A nanobody against a bacterial BrnT family toxin

The starting design is a 118-residue nanobody (VHH) that sits across the strands and neighbouring loops of a bacterial BrnT family toxin. Every structure and outcome here comes from a computer prediction of the interface, not from an experiment.

Target sequence: MKFVWDEHKNQINIKKHGVSFDEAKEVFDGSPLVYFDVDSSLNEDRYIAIGFSGARLLAVAFVNRDAGTTRIISARKALKSEEKRYGRGY

Starting nanobody: QVQLVESGGGLVQPGGSLRLSCVASGFTVSDFDMNWFRQAPGKEREFVAGVLAFSDITYYADSVKGRFTVSRDDAKNTVYLQMNSLKPEDTGVYYCKRSRILDAPTLWGQGTQVTVSS

Structure prediction before any mutation:
Amino acid sequence: MKFVWDEHKNQINIKKHGVSFDEAKEVFDGSPLVYFDVDSSLNEDRYIAIGFSGARLLAVAFVNRDAGTTRIISARKALKSEEKRYGRGY
Amino acid sequence: QVQLVESGGGLVQPGGSLRLSCVASGFTVSDFDMNWFRQAPGKEREFVAGVLAFSDITYYADSVKGRFTVSRDDAKNTVYLQMNSLKPEDTGVYYCKRSRILDAPTLWGQGTQVTVSS
């Protein structure tokens, strides 16, 4: 799986959320809980991946661009509700 | 020519089960996010369930979680939706969707009708 992103957005995300997109891509090395982002899926289907980047649980917004390429849009620490869903696997 | 053809819809009683199939032609289903949507009369099309490209990761709308299972059979180039414990609110036309990527636009099937009624 290959990852792409807008580096300017990565820097904004680091300042705003304390999470780099380099860390965010680690979520996909595990078994993330994925859900369809109804509010953000307008012209393209967008998703949220909930998973670990190591010791911390993240929520990563992403799209698939082409065969095997994932674009990271934003990343943050998971909300409490997302932690509970991840623990159940649903 | 690329296309998606849904089948397996029908009339079923509440609590019943149906298995929908979405057969793809002209492209490889595992290369795309493949999603199921549904549309009830007088309502907008809503997301139901899907499977991500190049993975076995599946995801579900809250309204169907635990009752529906999406799967992909790469050998048959087919996506399935197993629907269990059906309710009247599951009634609608079910569409298979190939998600848009760079040079391959969104593709919709023609849909298959599911009716859950006594």

Residues are numbered sequentially along each chain, not by an antibody scheme. In the nanobody's binding loops, Asp33 of CDR1 hydrogen-bonds to target Tyr47 and Asn64, and Asn35 to target Asp45 and Tyr47. In CDR2, Leu52, Ile57 and Tyr59 cover a patch formed by target Val34, Tyr47 and Phe62, while Phe54 rests on target Ala67 and Gly68. In CDR3, Lys97 and Ser99 engage target Asp45, and Ile101 lies against target Arg65 and Asp66. The framework also reaches target Phe36, Arg85 and Tyr90.

Each round mutates the working design, meaning the best so far, and is compared with it.

1. What does R100S do in CDR3? The variant ranks far lower, and the starting design stays. Binder Arg100 only grazes target Asn43, yet with serine the model finds no reliable way to seat the nanobody. So faint a contact does not explain so large a drop.

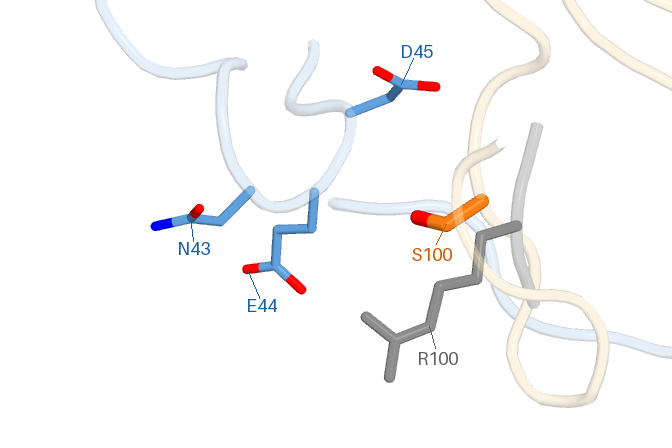
R100S near target Asn43, Glu44 and Asp45, with the old side chain gray, the new one orange and target residues blue. Only one of the repeated predictions is pictured each time, with dashes for its possible hydrogen bonds; only those that persist from model to model count as bonds in the text.

2. How does S55R fare in CDR2? The modelled interaction gets stronger, and this becomes the working design. Binder Ser55 has no lasting contact, whereas arginine lies against target Met1 and hydrogen-bonds to the backbone of target Phe28. Its length probably lets it reach a partner that serine cannot. Binder Arg100 also gains a hydrogen bond to the backbone of target Asn43.

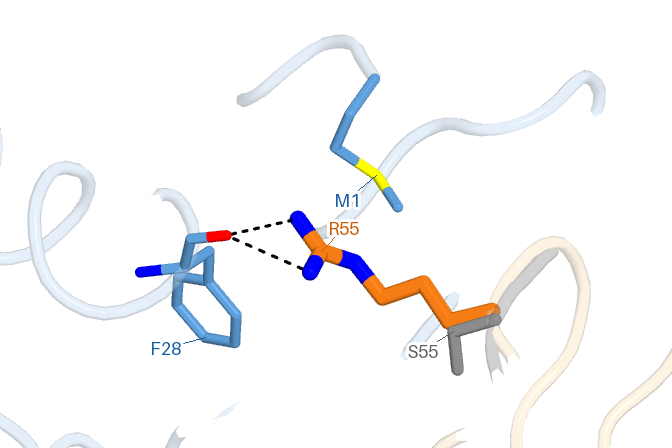
S55R with target Met1 and Phe28.

3. What follows from L52D in CDR2? It ranks far worse and is dropped. Binder Leu52 nestles against target Val34, Tyr47 and Phe62, and the aspartate variant has no dependable placement. A charge is costly to bury among nonpolar side chains, which is a likely part of the problem.

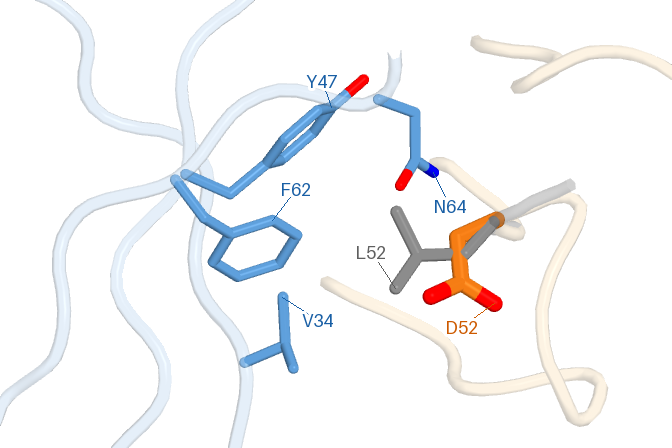
L52D, laid onto the working design's pose, with target Val34, Tyr47, Phe62 and Asn64.

4. What about Y59R, further along CDR2? The modelled interaction gets much weaker, so tyrosine stays. Binder Tyr59 presses on target Val34 and Tyr47 and hydrogen-bonds to the latter. With arginine, the binding mode becomes uncertain. Arginine can donate hydrogen bonds too, but a flexible, charged chain is probably a poor substitute for a flat ring here.

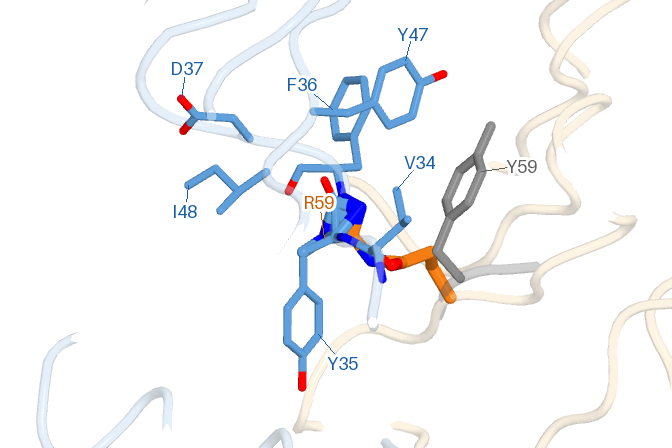
Y59R with target Val34, Phe36, Tyr47 and their neighbours.

5. How does N35Y in CDR1 compare? This variant ranks far lower and is set aside. Binder Asn35 links target Asp45 and Tyr47 through hydrogen bonds, and the tyrosine version yields no trustworthy complex. The ring plausibly needs more room than the small amide occupies.

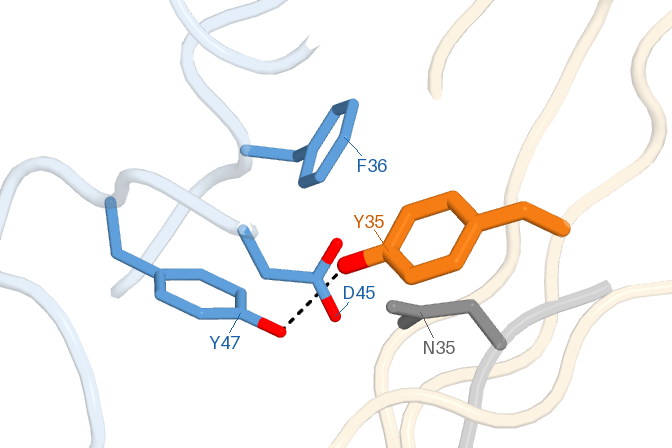
N35Y with target Phe36, Asp45 and Tyr47.

6. What happens with L52H? It ranks far worse, and leucine remains. The model cannot settle on a placement once histidine replaces the leucine that touches target Val34, Tyr47 and Phe62. Histidine is often uncharged, so its polarity or its flat shape may be enough to spoil the fit.

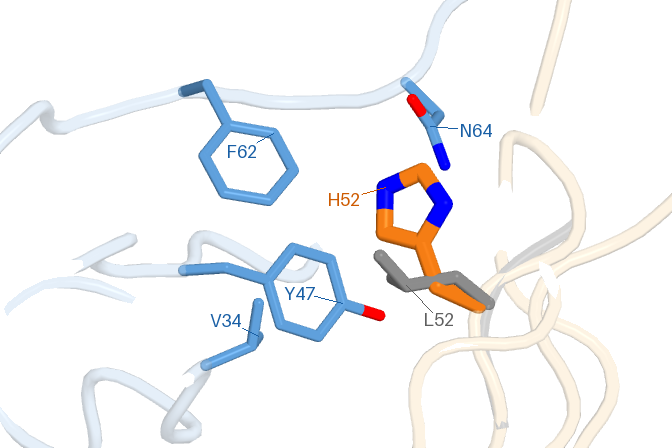
L52H, laid onto the working design's pose, with target Val34, Tyr47, Phe62 and Asn64.

7. Where does S99Y in CDR3 land? Its ranking is far lower, leaving the working design unchanged. Binder Ser99 sits against target Asp45 and hydrogen-bonds to it, while the tyrosine variant cannot be positioned with any certainty. Both residues carry a hydroxyl, but tyrosine holds it much further out, probably overshooting and crowding the site.

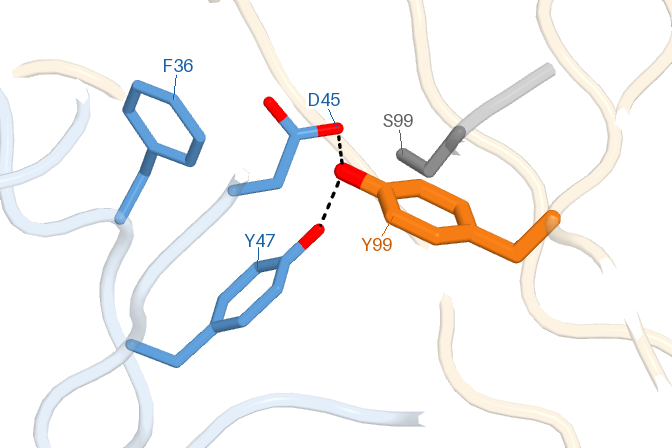
S99Y with target Phe36, Asp45 and Tyr47.

8. What is the effect of L52I? The modelled interaction weakens sharply, and the mutation is discarded. Binder Ile52 keeps leucine's contact with target Phe62 but loses Val34 and Tyr47. These side chains are equal in size and both nonpolar, differing in where they branch. Taken with aspartate and histidine, this suggests the patch depends on leucine's particular shape.

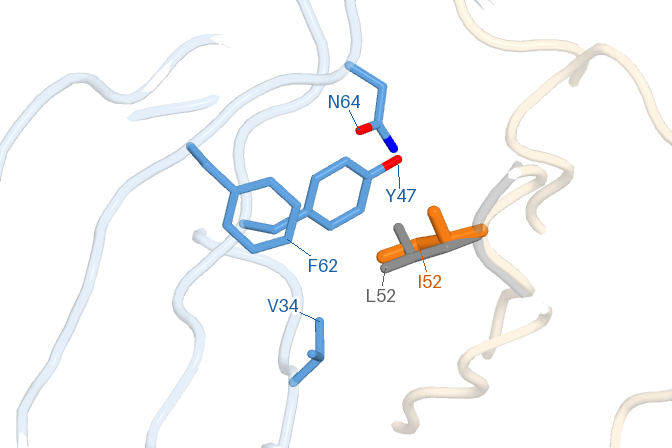
L52I with target Val34, Tyr47, Phe62 and Asn64.

9. How does I101T change things in CDR3? The variant ranks higher and takes over as the working design. Binder Ile101 leans on target Arg65 and Asp66, whereas threonine hydrogen-bonds to Asp66. Binder Arg100 now also touches target Glu44. A smaller side chain may suit this charged stretch, though the comparison cannot separate size from the new hydrogen bond.

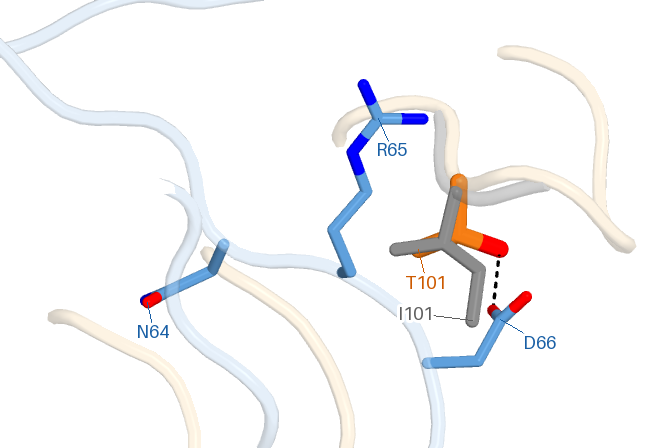
I101T with target Asn64, Arg65 and Asp66.

10. What does R100S do in this setting? It ranks worse, so arginine is kept. Binder Arg100 here hydrogen-bonds to the backbone of target Asn43 and lies along Glu44, while serine merely brushes those residues and Asn64. Lost reach is a reasonable explanation. The penalty is milder than in round 1, showing that a mutation's predicted cost depends on its background.

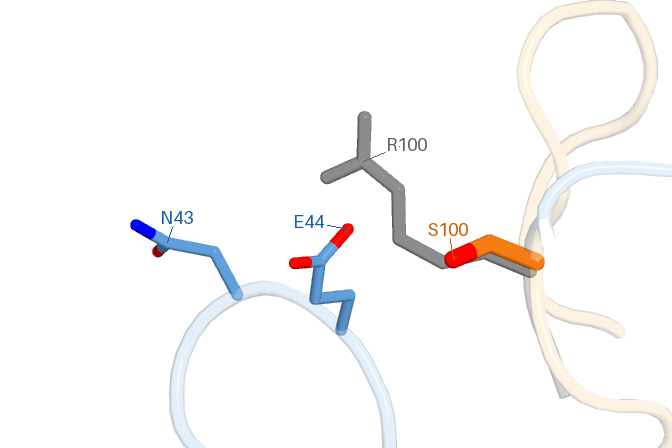
R100S with target Asn43 and Glu44.

11. What comes of F54M in CDR2? The ranking holds about level, and the working design keeps phenylalanine. Binder Phe54 covers target Ala67 and Gly68, while methionine touches only Ala67. Binder Asp31 picks up contact with Ala67, and Arg100 loses target Glu44. In this arrangement, another sizeable nonpolar side chain seems to serve about as well as the ring.

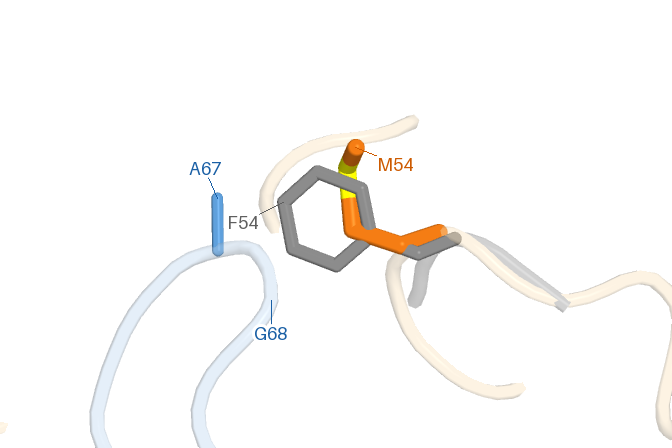
F54M with target Ala67 and Gly68.

12. How do D31I in CDR1 and L102R and D103S in CDR3 fare together? The modelled interaction strengthens, and all three are carried forward. Binder Ile31 rests on target Ala67, where aspartate had no stable contact. Binder Arg102 lies against target Arg65 as leucine did, but trades a backbone hydrogen bond to Asp66 for a backbone-to-backbone one with Arg65, despite bringing positive charges close together. Binder Ser103 keeps the backbone bond to target Asp66 and adds a side-chain bond, where Asp103 had put negative charge beside negative charge.

Meanwhile, binder Phe54 moves from target Ala67 and Gly68 to Met1 and Phe28, and binder Arg55 leaves Met1. Relieved repulsion and new nonpolar contact could both help, but no single mutation can be credited.

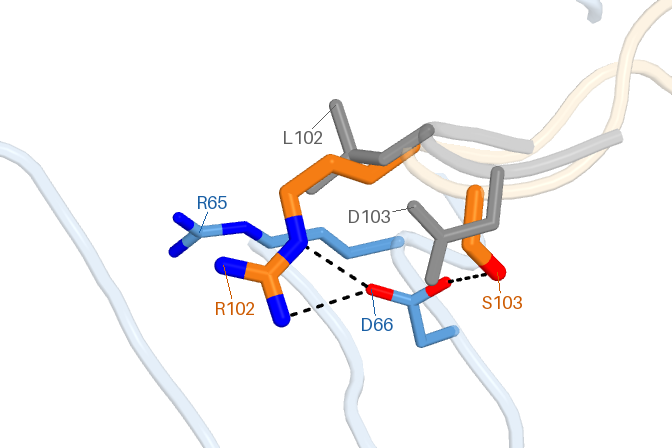
L102R and D103S with target Arg65 and Asp66.

13. How does S99Y behave on this design? It ranks far lower and is not adopted. Binder Ser99 still hydrogen-bonds to target Asp45, and tyrosine again leaves the complex poorly defined. The changes further along CDR3 have apparently made no room for a ring.

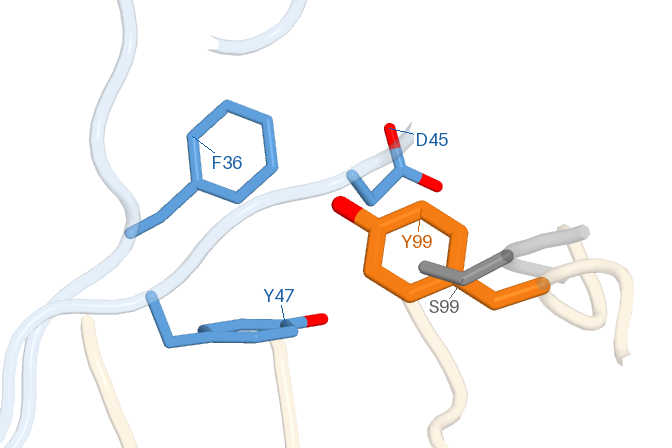
S99Y with target Phe36, Asp45 and Tyr47.

14. What does F54I bring? The modelled interaction gets much weaker, and phenylalanine stays. Binder Ile54 keeps target Phe28 but exchanges Met1 for Phe3 and Thr70. New contacts appear, including a salt bridge from binder Arg55 to target Asp29. However, Arg55 loses its bond to the backbone of target Gly30, and binder Asn35 loses its hydrogen bonds to target Asp45 and Tyr47. Unlike methionine in the earlier background, this branched side chain may shift the nanobody enough to disturb the centre of the interface.

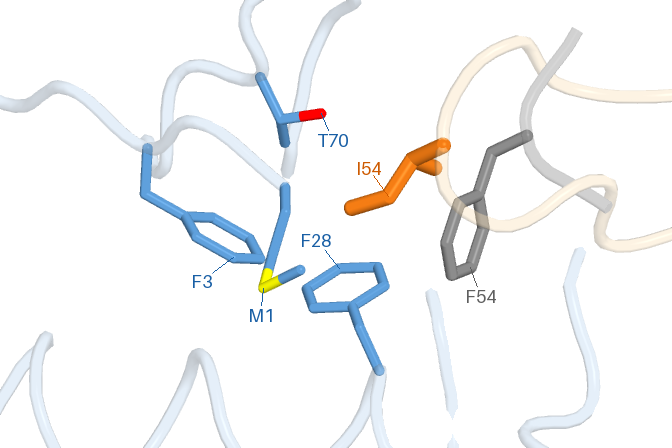
F54I with target Met1, Phe3, Phe28 and Thr70.

15. What about T101V in CDR3? The ranking is essentially unchanged, so threonine remains. In the current design, binder Thr101 rests on target Arg65 without its earlier hydrogen bond, and valine touches target Asn64, Arg65 and Asp66. The two side chains have nearly the same shape, which suggests that compactness now matters more than the hydroxyl.

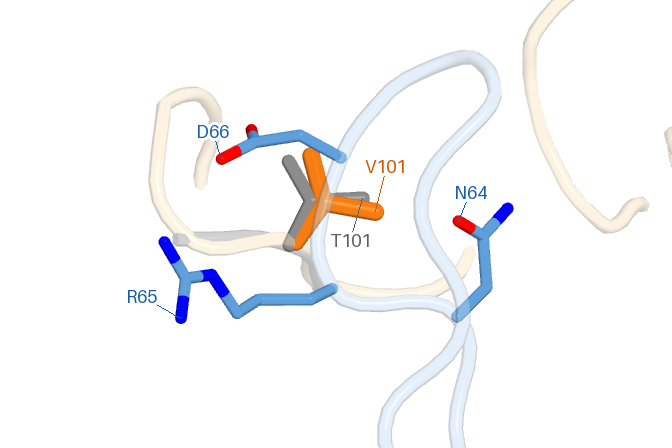
T101V with target Asn64, Arg65 and Asp66.

16. How does R55G turn out in CDR2? It ranks far worse, and arginine is retained. Binder Arg55 hydrogen-bonds to the backbone of target Phe28 and Gly30, while glycine makes no lasting contact. Binder Phe54 slips from target Met1 and Phe28 back to Ala67 and Gly68, and binder Ile31 loses Ala67. Binder Thr101 regains its bond to target Asp66, without making up the difference. Arginine probably anchors this loop in a way that neither glycine nor serine can.

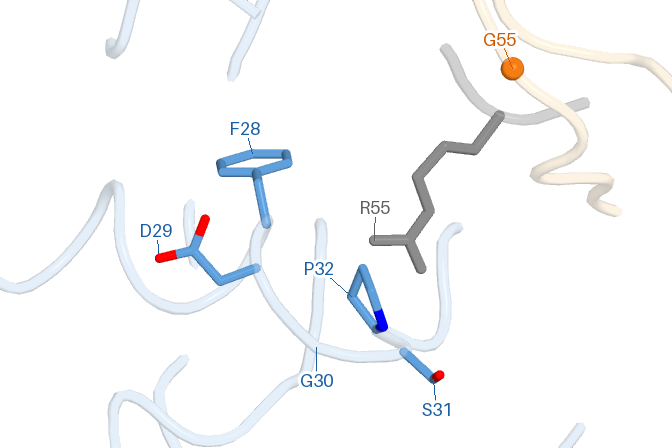
R55G with the target stretch from Phe28 to Pro32.

17. What results from combining N35Y, T58W and S99Y, one in each CDR? The variant ranks far lower, and none is kept. No credible placement emerges after replacing binder Asn35 and Ser99, both bonded to target Asp45, and Thr58, which only skims target Val34. Each tyrosine mutation causes a large drop alone, so this round says little about tryptophan at position 58.

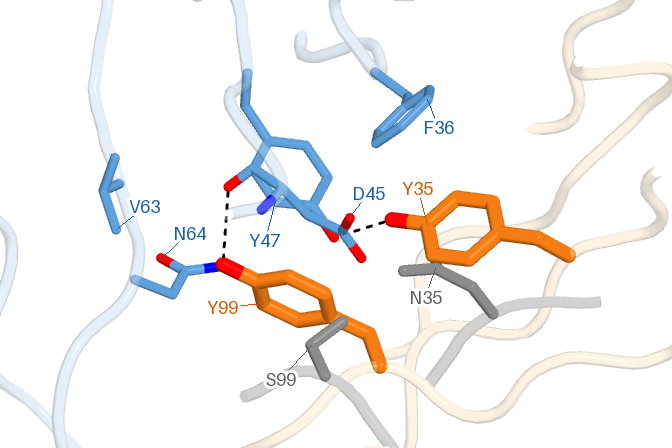
S99Y and N35Y with target Phe36, Asp45, Tyr47, Val63 and Asn64.

18. What does D33N do in CDR1? The modelled interaction becomes far weaker, so aspartate stays. Binder Asn33 still touches target Tyr47 and Asn64, but aspartate's side-chain hydrogen bonds give way to a backbone bond with Asn64. Binder Leu52 loses contact with target Tyr47, Tyr59 loses its hydrogen bond to it, and Phe54 leaves target Phe28, despite some gains by binder Ile31, Ile57 and Thr101. A carboxylate accepts hydrogen bonds at both oxygens, and turning one into a donor probably unsettles the network around Tyr47.

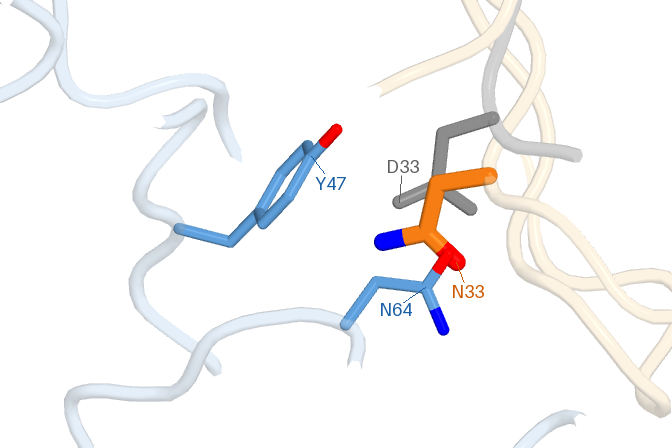
D33N with target Tyr47 and Asn64.

19. How do F54R in CDR2 and S99V and R102Y in CDR3 perform together? They rank far worse, and the working design stands. The model offers no reliable complex without binder Phe54 on target Met1 and Phe28, Ser99 on target Asp45, and Arg102 on target Arg65. Charge in a nonpolar site or the loss of serine's hydroxyl could be responsible, but the mutations cannot be judged separately.

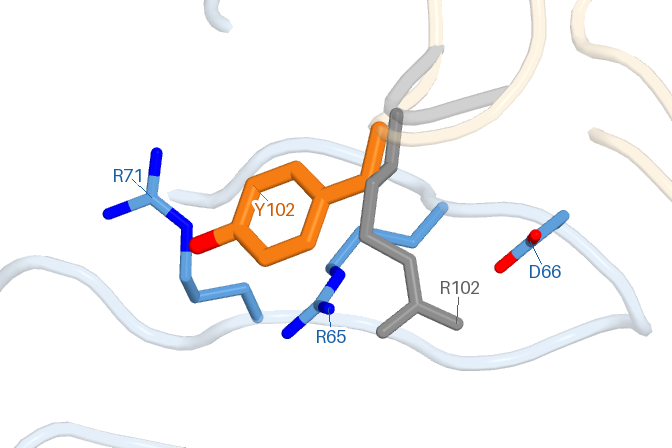
R102Y with target Arg65, Asp66 and Arg71.

The best design is the one from round 12, carrying D31I, S55R, I101T, L102R and D103S. It ranks far higher than the start, and its interface is predicted with confidence.

Final nanobody: QVQLVESGGGLVQPGGSLRLSCVASGFTVSIFDMNWFRQAPGKEREFVAGVLAFRDITYYADSVKGRFTVSRDDAKNTVYLQMNSLKPEDTGVYYCKRSRTRSAPTLWGQGTQVTVSS

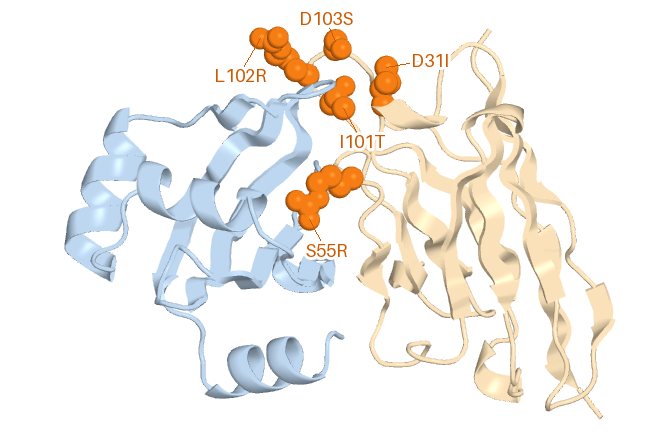
The whole final complex, with the target pale blue, the binder pale orange and side chains that differ from the start as orange spheres.

The predictions favor a closely fitted centre around target Tyr47 and Asp45. On the binder, that means aspartate at 33, asparagine at 35 and serine at 99 for hydrogen bonding, with leucine at 52 and tyrosine at 59 covering the adjoining nonpolar patch. Binder Lys97 forms a salt bridge with target Asp45, and binder Phe37 and Phe47 rest on target Phe36, though these positions go untested.

Around the edges, the predictions favor arginine at binder 55 to reach the backbone of target Phe28 and Gly30, phenylalanine at 54 (methionine ties in an earlier background), and compact threonine or valine at 101. Arginine is preferred to serine at 100, although it is not among the final design's main contacts. Binder Ile31, Arg102 and Ser103, facing target Arg65 through Ala67, are supported only as a set.

The predictions argue against tyrosine at binder 35 or 99, the charged or polar replacements tried at 52 and 59, and shortening 55 or 100. Even modest swaps need care: isoleucine at 52 or 54 and asparagine at 33 each make the modelled interaction much weaker.